The target is GTP cyclohydrolase from Falsibacillus.

Target sequence: MLIVDLDFKHPNQEMEQIHEQHLKFLKKYYENKTFMTSGPKLSANGGIIVAGNISRARLEEILKEDPYYQNGFMEFRIIEFSSTLVSSDIGVFFQEEIV

Starting antibody Fv, with heavy chain (HC) and light chain (LC) each numbered sequentially: VH: DVQLQESGPSLVKPSQTLSLTCSVTGDIVFLYLWSWIRKFPGNRLEYMGFVFPYGWIAYNPSLKSRISITRDTSKNQYYLDLNSVTTEDTATYYCANTGSGYWGQGTLVTVSA VL: DIVLTQSPATLSVTPGNSVSLSCRASQSVKNFLHWYQQKSHESPRLLIKYATERLSGIPSRFSGSGSGTDFTLSINSVETEDFGMYFCQQSRDDGRTFGGGTKLEIK

All structures and binding effects described here were computed, not measured.

The first variant, HC P53I + LC D93T, was a better predicted binder than the start. In CDR-H2, HC Pro53 had rested against the target's His19, whereas isoleucine reached Pro40, a suitable nonpolar partner. LC Thr93 only brushed the target's Gln13, and HC Leu31 lost its backbone hydrogen bond to His19. Both mutations entered the working design, their individual contributions unresolved.

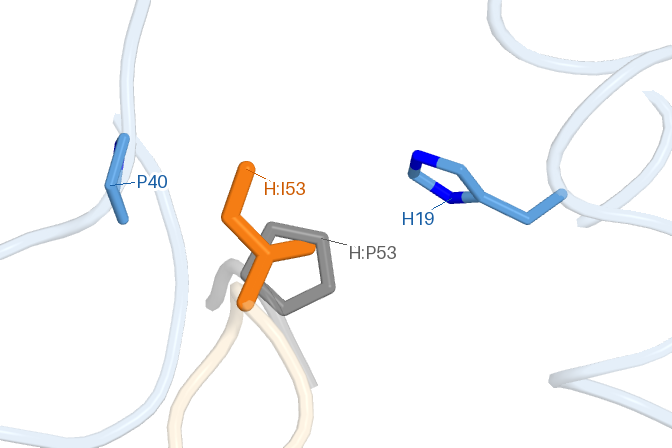
HC P53I with target His19 and Pro40, showing the old side chain in gray, the new one in orange and target residues in blue. Each close-up shows one of several predicted models, with close polar atoms joined by dashes; a bond that most other predictions lack is treated as absent in the text.

HC Y32F + Y54S with LC N31R + D94E was expected to be a much weaker binder, and could not be placed reliably on the target. HC Tyr54 had packed against the target's Phe8, Pro40 and Gly47 and hydrogen-bonded to His22 and the Gly46 backbone. Serine could replace little of that packing, though the other mutations may also have mattered.

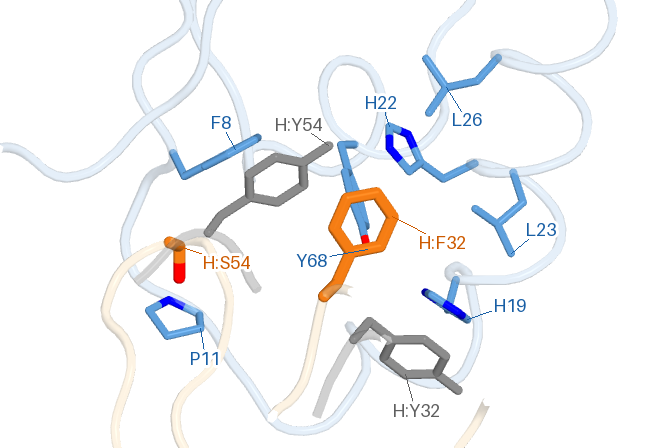
HC Y54S and Y32F, with target residues including Phe8, His19 and His22.

Pairing HC Y54K with LC R96V was expected to reduce affinity sharply. No dependable binding mode emerged. Lysine put a charge where a ring had met largely nonpolar surface, while valine removed the CDR-L3 salt bridge to the target's Glu16. Either could have been costly.

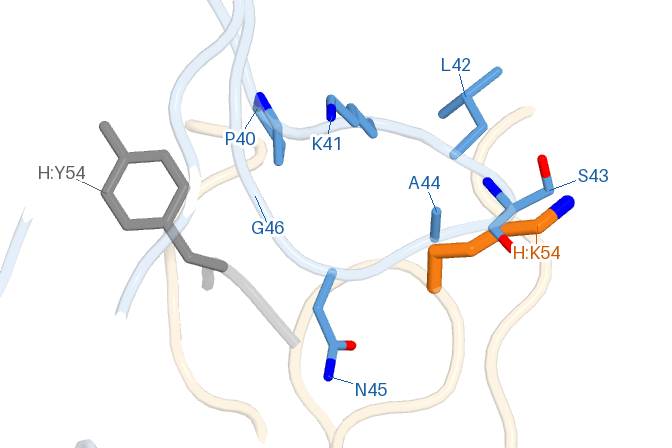
HC Y54K laid onto the earlier design's pose, near target Pro40, Asn45 and Gly46.

HC Y54A + LC K30R gave a poorer predicted binder. Alanine kept contact with the target's Phe8 but gave up tyrosine's other interactions, and HC Ile53 moved from Pro40 to Phe8. Since LC Arg30 preserved the lysine's salt bridge to target Glu14, the uncompensated CDR-H2 losses seemed the likelier cause.

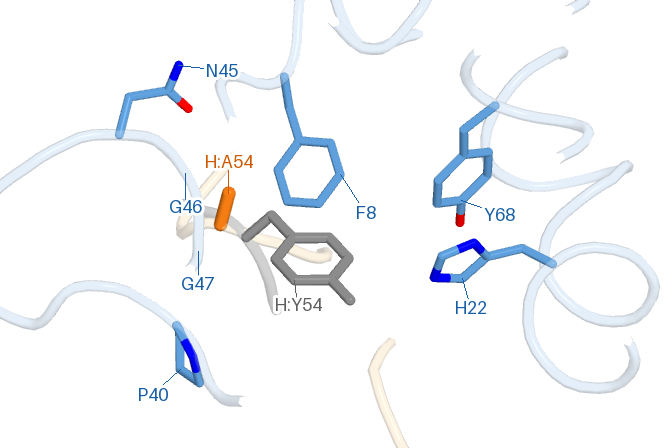
HC Y54A with target residues including Phe8, His22 and Pro40.

The variant HC Y32H + LC S91T was expected to be a weaker binder. In CDR-H1, tyrosine had packed against the target's His19 and Glu20; histidine hydrogen-bonded to His19 but no longer packed on Glu20. LC Thr91 made only glancing contacts. Elsewhere, HC Phe52 lost target Glu16 and HC Trp56 lost Gln13, perhaps outweighing the new contacts.

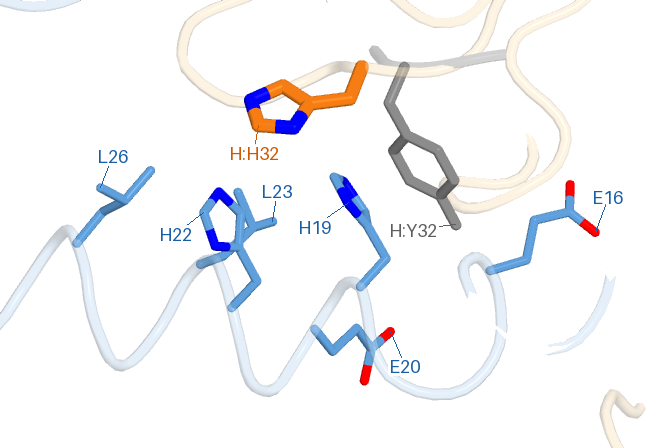
HC Y32H with target residues including His19, Glu20 and Leu23.

A far poorer predicted binder came from HC Y32M + F52E + Y54N with LC K30Q. Its position on the target was uncertain. Three aromatic contacts and the salt bridge to target Glu14 were removed at once, and HC Glu52 introduced a negative charge where phenylalanine had lain against the target's Glu16, inviting repulsion.

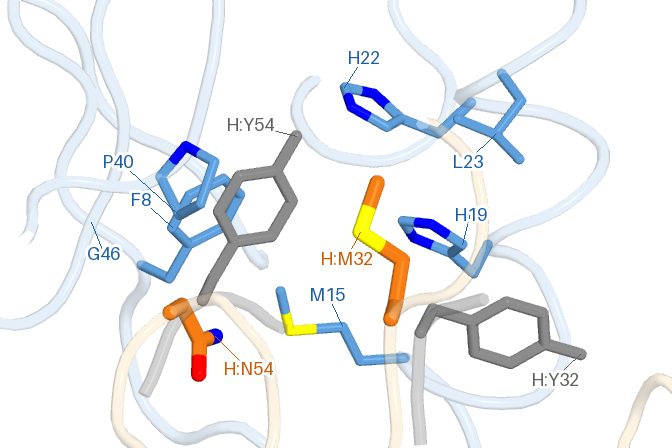
HC Y54N and Y32M laid onto the earlier design's pose, near target Phe8, His19 and Pro40.

HC Y32W + Y54D with LC F32I + Y50N was also expected to reduce affinity greatly, and yielded no credible complex. LC Phe32 had covered the target's Gln13, Glu14 and Gln17, with LC Tyr50 also against Gln17. Flat rings can lie well along such polar side chains, and the smaller replacements may have covered them poorly.

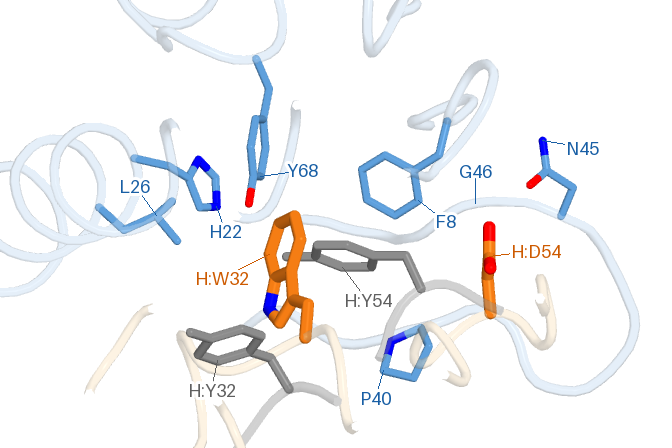
HC Y54D and Y32W, with target residues including Phe8, His22 and Leu26.

Combining HC F50G + Y54F + W56H with LC R92L produced a much poorer predicted binder. HC Phe54 packed against the target's Phe8, Met15 and Tyr68 but made neither of tyrosine's hydrogen bonds. HC His56 retained only Pro11 from the Pro11–Gln13 stretch that tryptophan had covered, and HC Gly50 made no lasting contact. A new backbone hydrogen bond from LC Leu92 to target Gln13 apparently could not compensate.

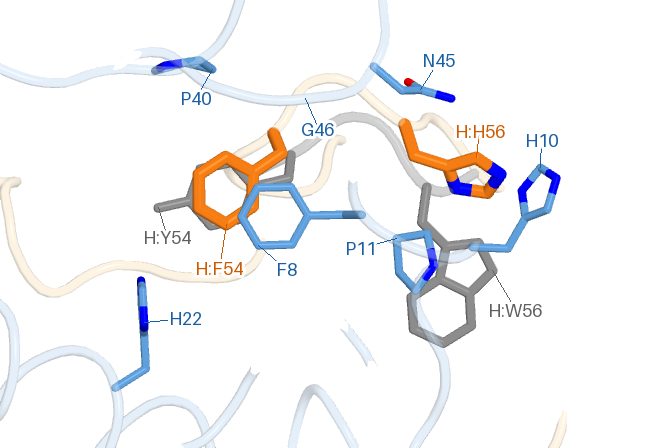
HC Y54F and W56H, with target residues including Phe8, Pro11 and His22.

With HC F50Y + G99R, the antibody was expected to be a weaker binder. HC Tyr50 gained a hydrogen bond to the target's Gln13, and HC Arg99 in CDR-H3 formed a salt bridge with Glu16. However, HC Trp56 lost its packing on Asn12 and Gln13, and LC Phe32 also left Gln13. The new polar contacts may have cost more in aromatic packing than they returned.

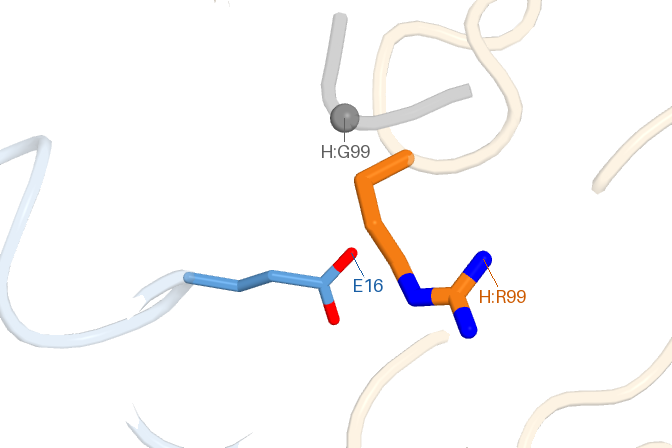
HC G99R with target Glu16.

HC Y32H + Y54A + S100R with LC R92N was expected to enhance affinity. HC Ser100 had made no stable contact, but arginine packed against the target's Glu20 and formed a salt bridge with it, while the one from LC Lys49 disappeared. LC Arg92 had merely grazed target Gln13; asparagine hydrogen-bonded to it through both backbone and side chain.

The pose also shifted. HC Ala54 sat against the target's Phe8 and Pro11, HC Ile53 traded Pro40 for Phe8, HC Leu31 regained its bond to His19, and HC His32 touched only lightly. Y32H and Y54A had each appeared in poorer predicted binders, so their value may depend on this shift, or the other two mutations may have carried them. All four joined the working design.

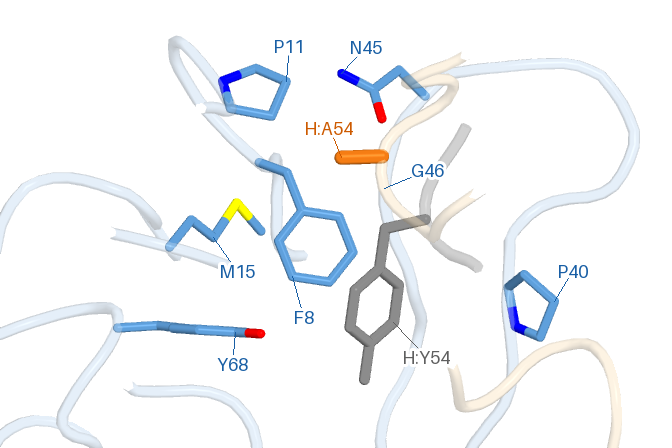
HC Y54A with target residues including Phe8, Pro11 and Met15.

Against this new working design, HC F52Y + I53R with LC F32I + Y50D was a far poorer predicted binder. It found no convincing placement. HC Ile53 had nestled against the target's Phe8, Met15 and Tyr68, a hydrophobic patch ill suited to arginine's charge. Both LC rings on target Gln17 were also gone, one replaced by an acid near an already acidic helix.

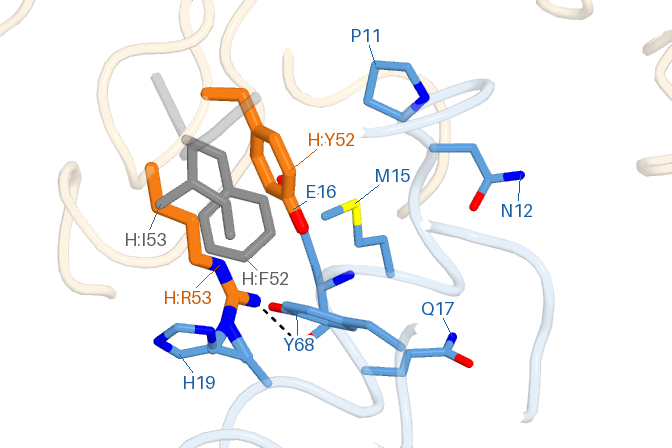
HC I53R and F52Y, with target residues including Met15, Glu16, His19 and Tyr68.

HC L31N + F52M was expected to be a much weaker binder, with no well-defined pose. HC Leu31 had bonded to the target's His19 through its backbone, which asparagine could in principle still do. That cast suspicion on flexible methionine replacing the ring against target Glu16 and His19, although neither mutation was tested alone.

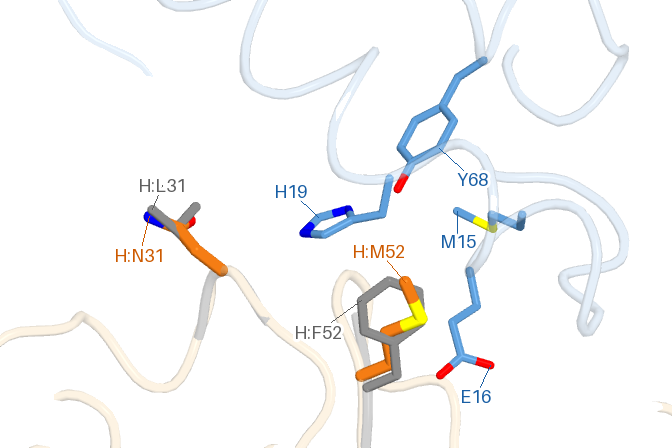
HC F52M and L31N, with target Met15, Glu16, His19 and Tyr68.

HC A54Q + LC K30W was expected to reduce affinity steeply. The model could not settle on a complex. Glutamine brought a longer, polar side chain to alanine's spot beside the target's Phe8 and Pro11, and tryptophan in CDR-L1 could not maintain the salt bridge to Glu14.

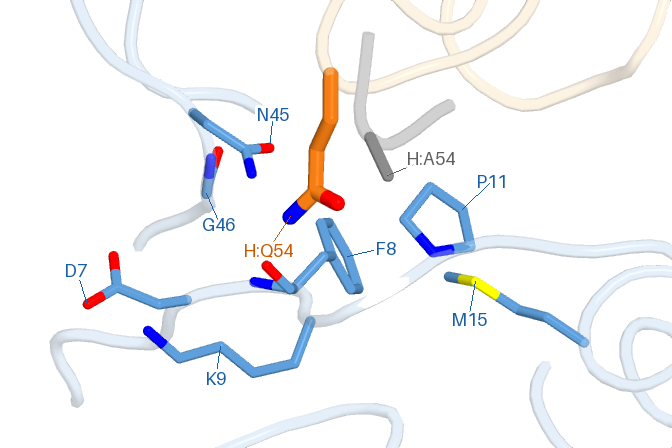
HC A54Q laid onto the earlier design's pose, near target Phe8, Pro11 and Asn45.

The variant HC F30D + T98D left predicted affinity about unchanged. HC Phe30 had packed on the target's Pro40, which aspartate scarcely reached, and HC Ile53 lost contact with Phe8. HC position 98 stayed clear of the target either way. The Pro40 contact thus appeared dispensable, but the working design was kept.

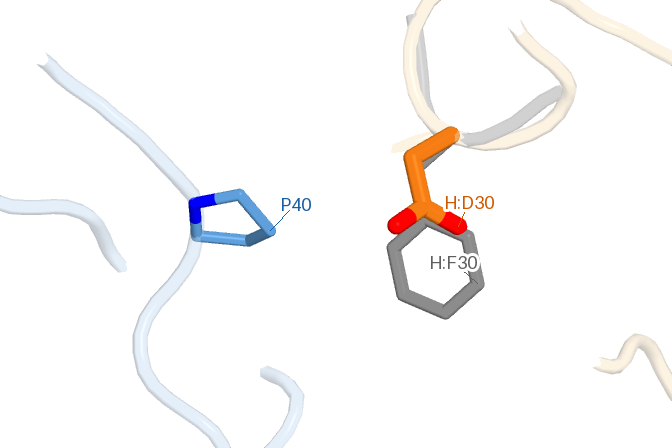
HC F30D with target Pro40.

HC F52I + I53L + A54S with LC R96K made a much poorer predicted binder. Although these mutations were fairly conservative, no trustworthy pose remained. They reshaped three consecutive CDR-H2 contacts and shortened the side chain paired with the target's Glu16, suggesting that shape mattered here as well as general chemistry.

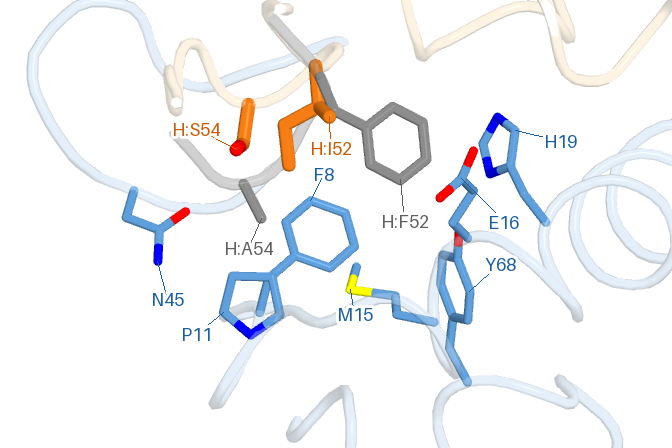
HC A54S and F52I laid onto the earlier design's pose, near target Phe8, Glu16 and His19.

Exchanging like for like in HC R100K + LC F32W was expected to give a far weaker binder. Lysine kept the salt bridge to the target's Glu20 but lacked arginine's packing. Tryptophan covered the same three target residues as phenylalanine, while LC Asn92 lost its side-chain hydrogen bond to Gln13. These modest changes did not fully explain so large a drop.

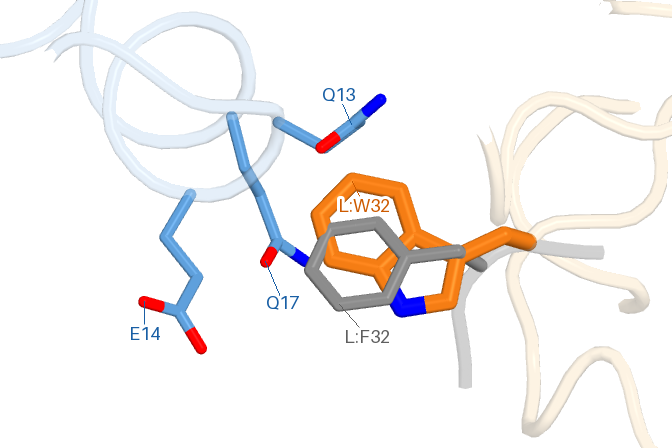
LC F32W with target Gln13, Glu14 and Gln17.

LC N31I + Y50R was expected to reduce affinity substantially. Asparagine had skimmed the target's Gln17 and the CDR-L2 tyrosine had packed against it, but neither replacement held any contact. LC Phe32 also lost Gln13 and Glu14, and LC Asn92 lost its backbone bond to Gln13, suggesting that the light chain's hold on the helix had loosened.

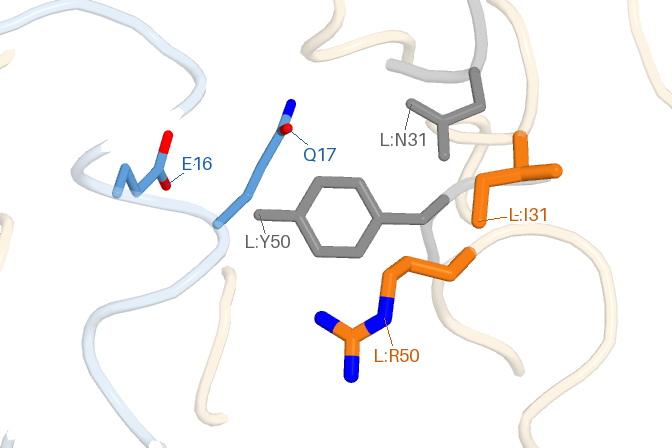
LC Y50R and N31I, with target Glu16 and Gln17.

The best design overall carried HC Y32H + P53I + Y54A + S100R and LC R92N + D93T. It was a far better predicted binder than the start, with moderate confidence in its modelled interface.

Final sequence: VH: DVQLQESGPSLVKPSQTLSLTCSVTGDIVFLHLWSWIRKFPGNRLEYMGFVFIAGWIAYNPSLKSRISITRDTSKNQYYLDLNSVTTEDTATYYCANTGRGYWGQGTLVTVSA VL: DIVLTQSPATLSVTPGNSVSLSCRASQSVKNFLHWYQQKSHESPRLLIKYATERLSGIPSRFSGSGSGTDFTLSINSVETEDFGMYFCQQSNTDGRTFGGGTKLEIK

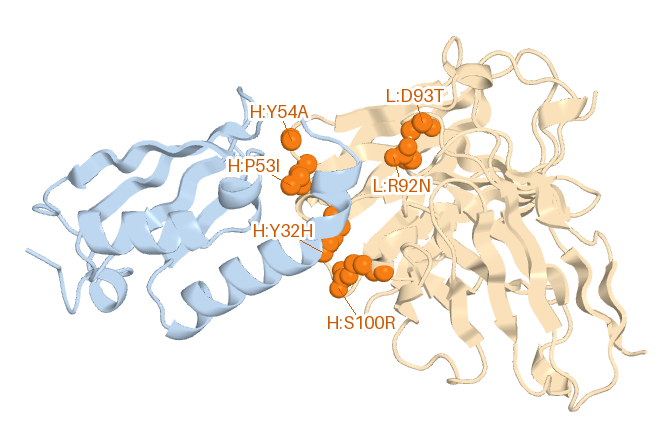
The final complex, with the target in pale blue, the binder in pale orange and side chains that differ from the start as orange spheres.

For this target, the predictions favored pairing each of the helix's exposed glutamates with a positive side chain: LC Lys30 for Glu14, LC Arg96 for Glu16 and HC Arg100 for Glu20. They favored aromatic cover from HC Phe52 on Glu16 and His19, HC Trp56 on Pro11 through Gln13, and LC Phe32 and Tyr50 around Gln17, along with hydrogen bonds from LC Asn92 to Gln13. The hydrophobic patch around target Phe8 suited isoleucine at HC 53 and, in the shifted pose, alanine at HC 54.

The predictions disfavored charged or small polar residues and glutamine at HC 54, replacing those aromatic rings even with close relatives, and gaining polar contacts at the expense of packing. Because every mutation came with others, these preferences remain inferences from combinations.